# Side-chain substitutions in a minibinder against an Hpt domain

How does a binder cover a surface that is partly greasy and partly polar? This mostly helical site, on an Hpt domain-containing protein from Oscillospiraceae, mixes leucines and aromatic rings with glycines, asparagines, histidine and charged residues. Burying the nonpolar groups is generally favorable, but polar groups that lose their water need new partners.

Every structure and every effect on binding described here is computed by a model, not measured.

Target sequence: MDRKRLAAGGIDYDSGAARCGSESLYESLLSQYGSCVASPEAIRSLWEAADYEQLKMVVHNLKGTSGNLSIQTVFRLSARAMELLRAQDYTALSQVIPDLEQAQAAALSAIGG

Starting minibinder, 92 residues: MSLSFSLYILKVLFNSVARIVAEEGEPSEEDKEWLKDIVEFYDAEEVIEAKEEVFGPGGKGSSYRPKVKKKSRDKVAAILEFLIEILKEEEQ

Backbone model:
């Protein structure tokens, strides 16, 4: 995997490989990311439907996954989104959701591209 | 729910730590920090679920041969029990 391309997608390869204990394991998990987490379109669809219970589940999964894989931009935004969902601050959340969609698209492109 | 990729990663990483601890014989301070870093993104209930699946009776990590691995798995599970209590306190 190309560390420079991953960095452009908000992914810190060295941190993620250290956290996973091996580059081989880390790369295997990264390669599964795109098929195992919500797409930007799914996030947007849940937001537009005001399905906050399902959105909490999706964002929670993104936070745990991105945290351990060092997908740092997605982690920061999903953690923020989770805080706002728990606080029911949908006005502030409306400002975070587009950034989270963009960060997820960038991460998926960097891994798959 | 229990099929989420974040929980799958957690279980895979628990097995990784257990394997390294088995090679070392005892968990190092670095191994304890490693587990702490792995679980920090999860709720206590998720860590409990993953711990029970990996280290509990019939757990997937227990499905083969080395006796040394059973001892190392018990040590990792004990560290996780401690971390679970910390997570529960933080959730209060």

Each step makes one substitution in the running best, which is initially the starting design. A substitution carries forward only where stated.

1. Binder Trp34, in helix 2, lies against target Gly21 and hydrogen-bonds to the backbone of Arg19. Imagine a version that differs only by W34R. How would its affinity compare? Prediction: much higher affinity, and this variant becomes the running best. Arg34 packs against target Arg19 and hydrogen-bonds to the backbones of both Arg19 and Cys20. Among other shifts, binder Ser16 also bonds to the Cys20 backbone, while binder Asp37 loses its bond to Arg19. A flexible side chain rich in hydrogen-bond donors probably suits these backbone carbonyls better than a rigid indole.

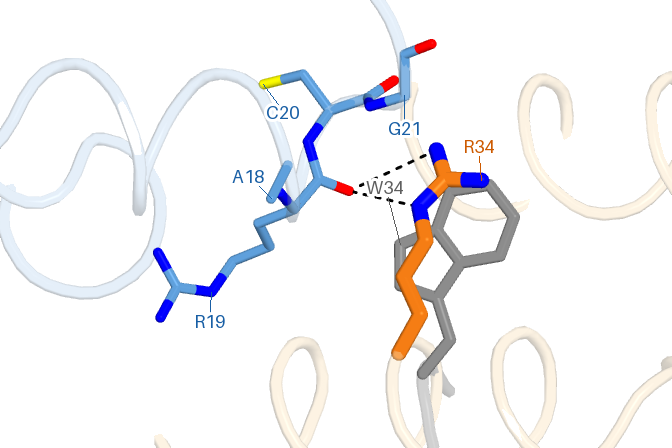
W34R, with the old side chain in gray, the new one in orange, and target Ala18, Arg19, Cys20 and Gly21 in blue. Throughout, dashed lines are the polar contacts of just the one model drawn; the discussion ignores those that don't recur across predictions.

2. Binder Phe41, in helix 2, sits among target Arg19, Gly67, Asn68 and Phe75. Does the F41Y variant hold the target more tightly? Prediction: seemingly not; its grip loosens. Tyr41 keeps those neighbors and adds a hydrogen bond to Arg19, but binder Ser6 loses a backbone bond to target Thr65. The new bond may not repay the cost of stripping water from the hydroxyl.

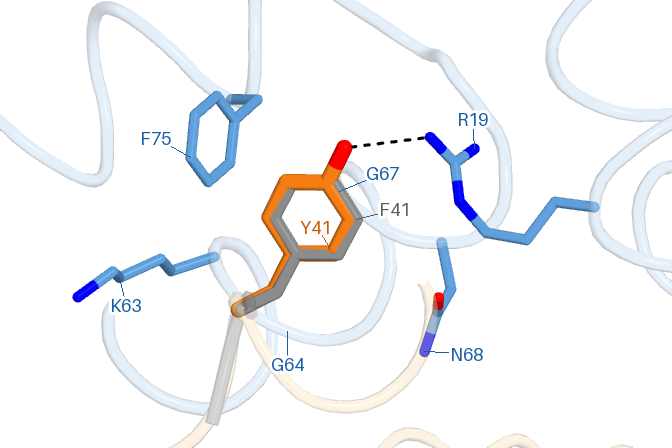
F41Y with target Arg19, Gly67, Asn68 and Phe75.

3. Binder Leu10, in helix 1, makes no lasting contact with the target. Would you keep the L10N variant or drop it? Prediction: drop it; binding suffers badly. The model cannot place the variant with confidence, so contacts do not explain the loss. Leucine may support the binder's own fold, a job poorly suited to asparagine, which is polar and a weak helix former.

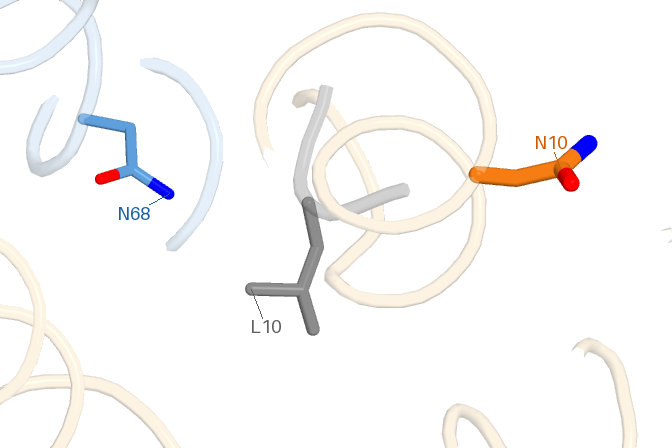
L10N laid onto the earlier design's pose, near target Asn68.

4. Binder Val12, in helix 1, touches target Leu25. After V12T, does the binder attach better? Prediction: no, about as before. Thr12 still meets Leu25. Threonine has nearly the same branched shape as valine, which seems sufficient for this contact.

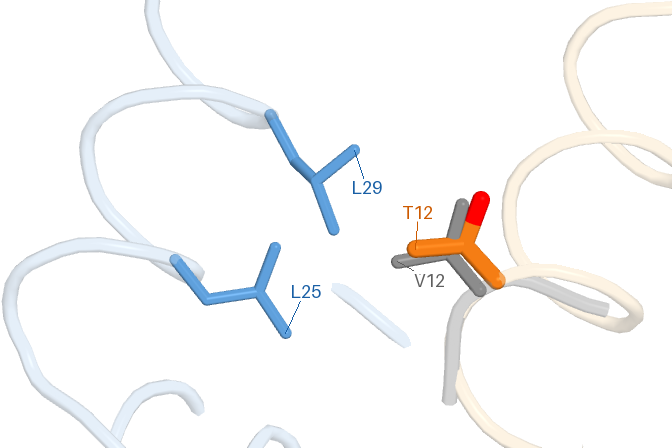
V12T beside target Leu25 and Leu29.

5. Binder Ile38, in helix 2, rests on target Arg19 and makes a backbone hydrogen bond to Asn68. With I38V as the only change, how would affinity compare? Prediction: roughly unchanged. Val38 preserves both interactions. Binder Tyr8 gains contact with target Leu29, while binder Arg34 loses its bond to the Arg19 backbone. Isoleucine's extra carbon appears dispensable.

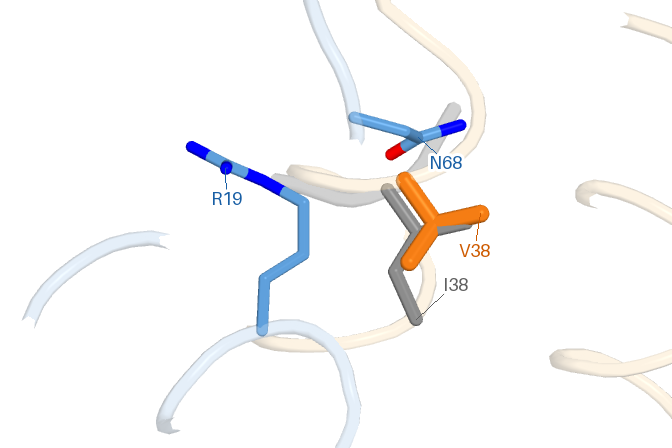
I38V with target Arg19 and Asn68.

6. Binder Glu46, in helix 3, touches and hydrogen-bonds to target His60. Does the E46K variant hold on more tightly? Prediction: seemingly not; its grip loosens sharply. No reliable bound arrangement emerges. Lysine reverses the charge and cannot accept a hydrogen bond, so the loss may reflect a preference for an acidic partner near His60.

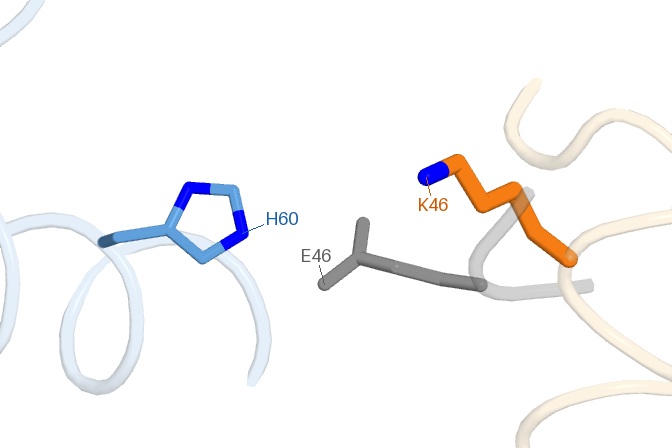
E46K laid onto the earlier design's pose, beside target His60.

7. Binder Ser6, in helix 1, nestles against target Asn61 and Gly64, with backbone hydrogen bonds to Asn61 and Thr65. Would you keep S6A or drop it? Prediction: drop it; binding suffers greatly. The variant's placement is uncertain. Alanine leaves the backbone groups intact, so those bonds do not readily explain the result. In this particular design, the hydroxyl may help seat the helix.

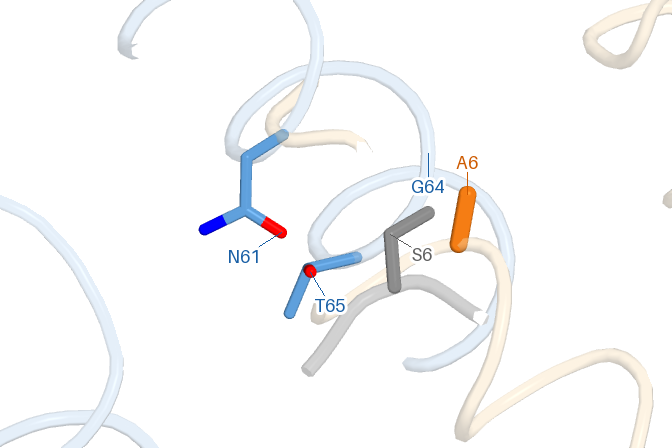
S6A laid onto the earlier design's pose, with target Asn61, Gly64 and Thr65.

8. Binder Tyr42, in the loop after helix 2, covers target Gly64 and hydrogen-bonds to Asn68. Does the binder attach better after Y42L? Prediction: no, far less well. The model settles on no convincing complex. Leucine offers neither a flat ring to lay over glycine nor a polar group for asparagine, and either absence could matter.

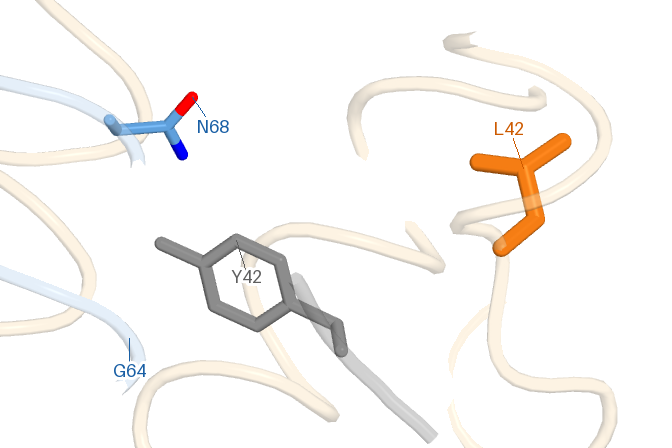
Y42L laid onto the earlier design's pose, near target Gly64 and Asn68.

9. Binder Phe5, in helix 1, contacts target Gln32, Cys36 and Thr65. Imagine the running best with F5V. How would its affinity compare? Prediction: lower affinity. Val5 only grazes target Ser35. Binder Ser6 and Ile9 also lose their contacts with target Thr65, although binder Tyr8 gains a hydrogen bond to Gln32. Valine is probably too short to span the surface that the ring covers.

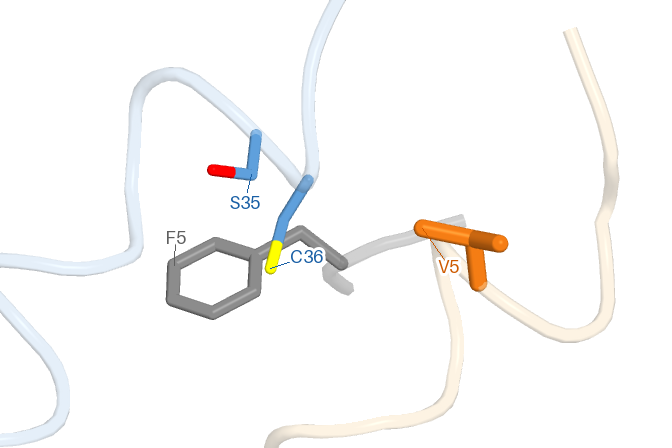
F5V near target Ser35 and Cys36, with the old binder laid onto the new pose.

10. Binder Glu46 pairs with target His60 in the running best. Does the E46I variant grip more tightly? Prediction: seemingly not; its hold is much weaker. Its position on the target cannot be trusted. Since a neutral replacement fares badly too, charge reversal is unlikely to be the whole explanation for lysine's result. Losing the carboxylate is the plausible common cause.

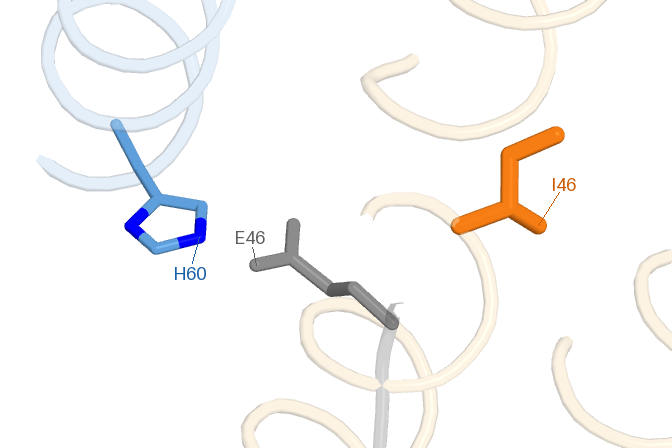
E46I beside target His60.

11. Binder Ile38 meets target Arg19 and Asn68. Would you keep or drop the I38F variant? Prediction: drop it; binding suffers. Phe38 retains the packing and the backbone bond, but binder Ile9 loses touch with target Asn68. The larger ring may disturb neighboring packing without adding anything useful.

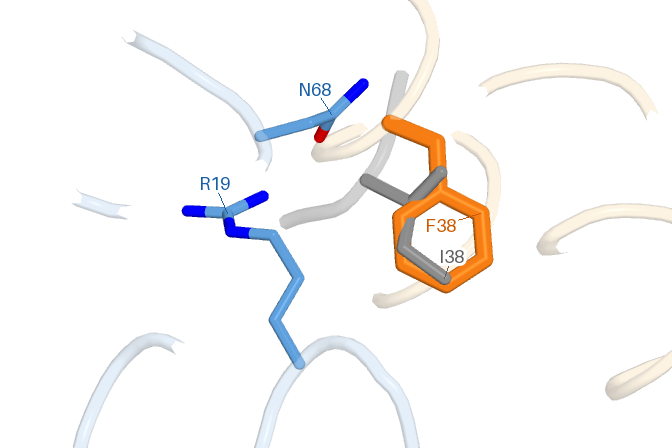
I38F with target Arg19 and Asn68.

12. Binder Ile9, in helix 1, fits among target Leu29, Thr65, Asn68 and Leu69. After I9L, does the binder attach better? Prediction: no, less well. Leu9 reaches the same residues, yet binder Ser6 loses its contact with target Gly64 and its backbone bond to Thr65. Moving the branch point outward may alter how helix 1 sits.

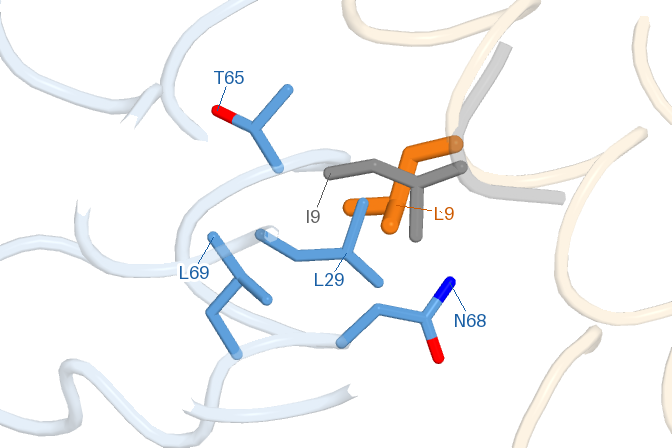
I9L among target Leu29, Thr65, Asn68 and Leu69.

13. Imagine instead shortening binder Ile9, in that same patch, by I9V. How would affinity compare with the running best? Prediction: comparable affinity. Val9 keeps only the contact with target Leu29, so the shrinking footprint is a poor guide to the outcome. Valine shares isoleucine's branch next to the backbone, which may matter more here than reach.

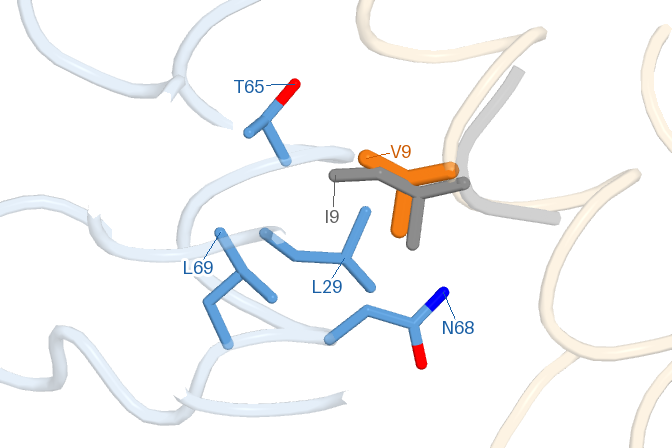
I9V with target Leu29, Thr65, Asn68 and Leu69.

14. Binder Ile38 still leans on target Arg19 and has its backbone bond to Asn68. Does the I38Y variant hold on more tightly? Prediction: seemingly not; its grip loosens greatly. Tyr38 keeps both interactions and adds a hydrogen bond to the Arg19 backbone. However, binder Ser16 and Arg34 both lose their bonds to the backbone of target Cys20, and binder Ser6 loses its bond to Thr65. Taken with valine and phenylalanine, this suggests that bulk here disrupts other interactions.

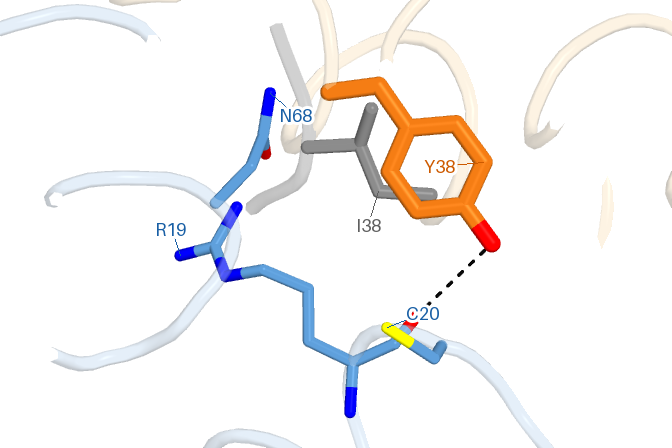
I38Y beside target Arg19, Cys20 and Asn68.

15. Binder Tyr42 lies over target Gly64 and bonds to Asn68. Would you keep Y42H or drop it? Prediction: keep it; binding improves, and Y42H joins W34R in the running best. His42 preserves both interactions. Binder Ser2 and Phe41 gain backbone hydrogen bonds to target Asn61 and Lys63, respectively, and binder Asp43 takes over from Glu46 in bonding to target His60. Binder Ser6 and Ile9 give up some packing. A smaller polar ring may let the loop settle more favorably while keeping the chemistry that leucine lacks.

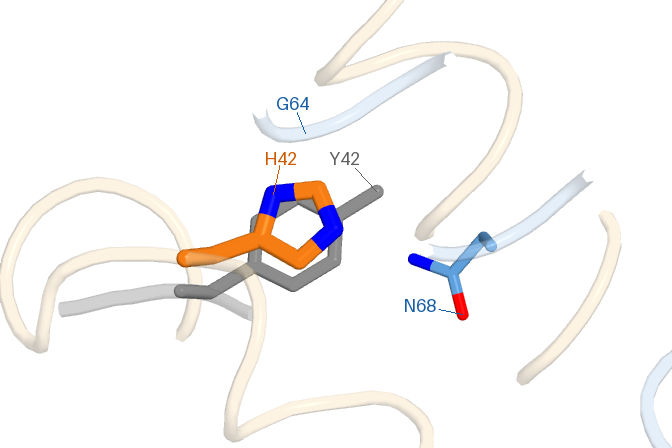
Y42H with target Gly64 and Asn68.

16. Binder Ser16, in helix 1, hydrogen-bonds to the backbone of target Cys20. Does the binder attach better after S16D? Prediction: no, much as before. Asp16 touches target Leu25 instead, and binder Ser2 loses its bond to target Asn61. The Ser16 hydrogen bond appears not to be essential.

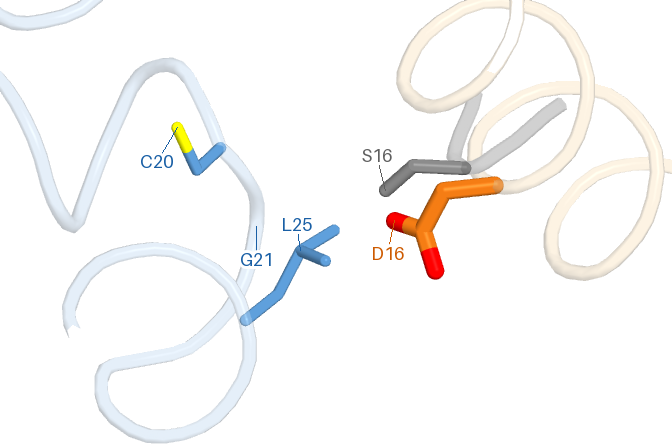
S16D near target Cys20, Gly21 and Leu25.

17. Binder Phe41 contacts target Arg19, Gly67, Asn68 and Phe75, and now has a backbone bond to Lys63. How would a version differing only by F41L compare? Prediction: lower affinity. Leu41 keeps Gly67, Asn68 and Phe75 but loses Arg19 and Lys63, and binder Ile38 loses its backbone bond to Asn68. A broad aromatic face probably bridges this patch better than a branched chain.

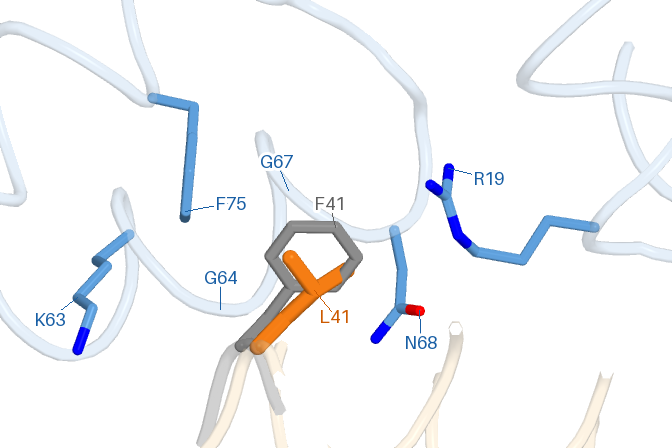
F41L with target Arg19, Lys63, Gly67, Asn68 and Phe75.

18. Binder Ser6 now contacts only target Asn61, through packing and a backbone hydrogen bond. With His42 in the binder, does S6A tighten the hold? Prediction: seemingly not; the grip stays similar. Ala6 keeps the backbone bond, while binder Phe41 loses its bond to target Lys63. The same substitution brings a large predicted loss in step 7, so the interface with His42 seems to depend less on serine. A substitution's effect can change with the rest of the design.

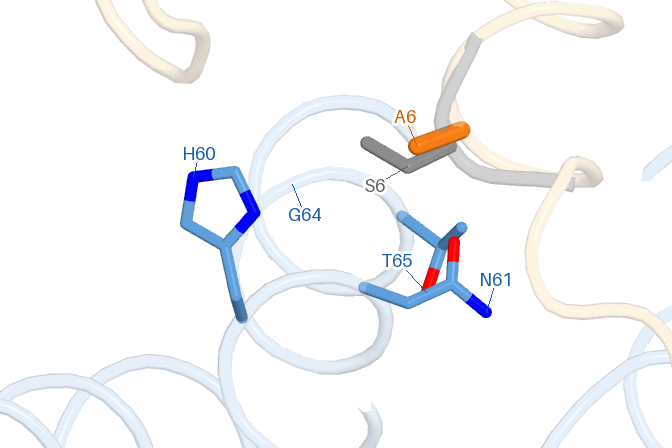
S6A with target His60, Asn61, Gly64 and Thr65.

The best design overall comes from step 15 and carries W34R and Y42H. It is predicted to bind far better than the starting design, and its interface is modelled with confidence.

Final sequence: MSLSFSLYILKVLFNSVARIVAEEGEPSEEDKERLKDIVEFHDAEEVIEAKEEVFGPGGKGSSYRPKVKKKSRDKVAAILEFLIEILKEEEQ

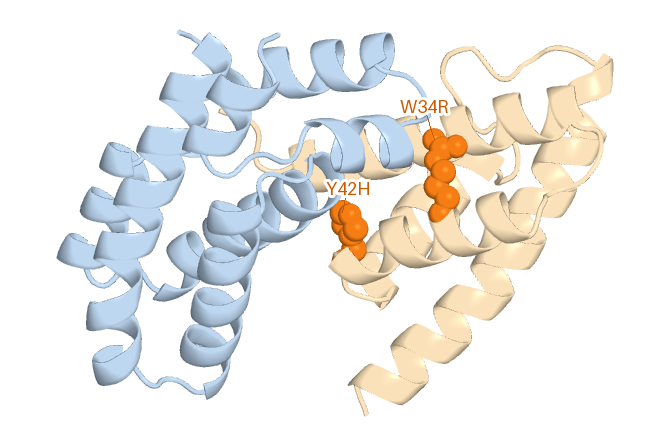
The final complex, with the target in pale blue, the binder in pale orange, and the substituted side chains Arg34 and His42 as orange spheres.

What does this target want from a binder? The predictions favor arginine at binder position 34, donating hydrogen bonds to the backbone of target Arg19 and Cys20. At position 42 they favor a polar ring against target Gly64 and Asn68, with histidine ahead of tyrosine. Phenylalanine is the best of the residues tried at binder positions 5 and 41, while positions 9 and 38 suit compact, beta-branched isoleucine or valine. Target His60 appears to prefer an acidic partner, supplied by binder Glu46 or, in the final design, Asp43.

The predictions tolerate threonine at binder position 12 and aspartate at 16, but alanine at 6 only in the design with His42. They disfavor aromatic bulk at 38, leucine at 9, an added hydroxyl at 41, and aliphatic replacements for the rings at 5, 41 and 42. They also argue for retaining binder Glu46, whose replacement is tested only before Y42H, and binder Leu10, which seems to matter without any steady contact with the target.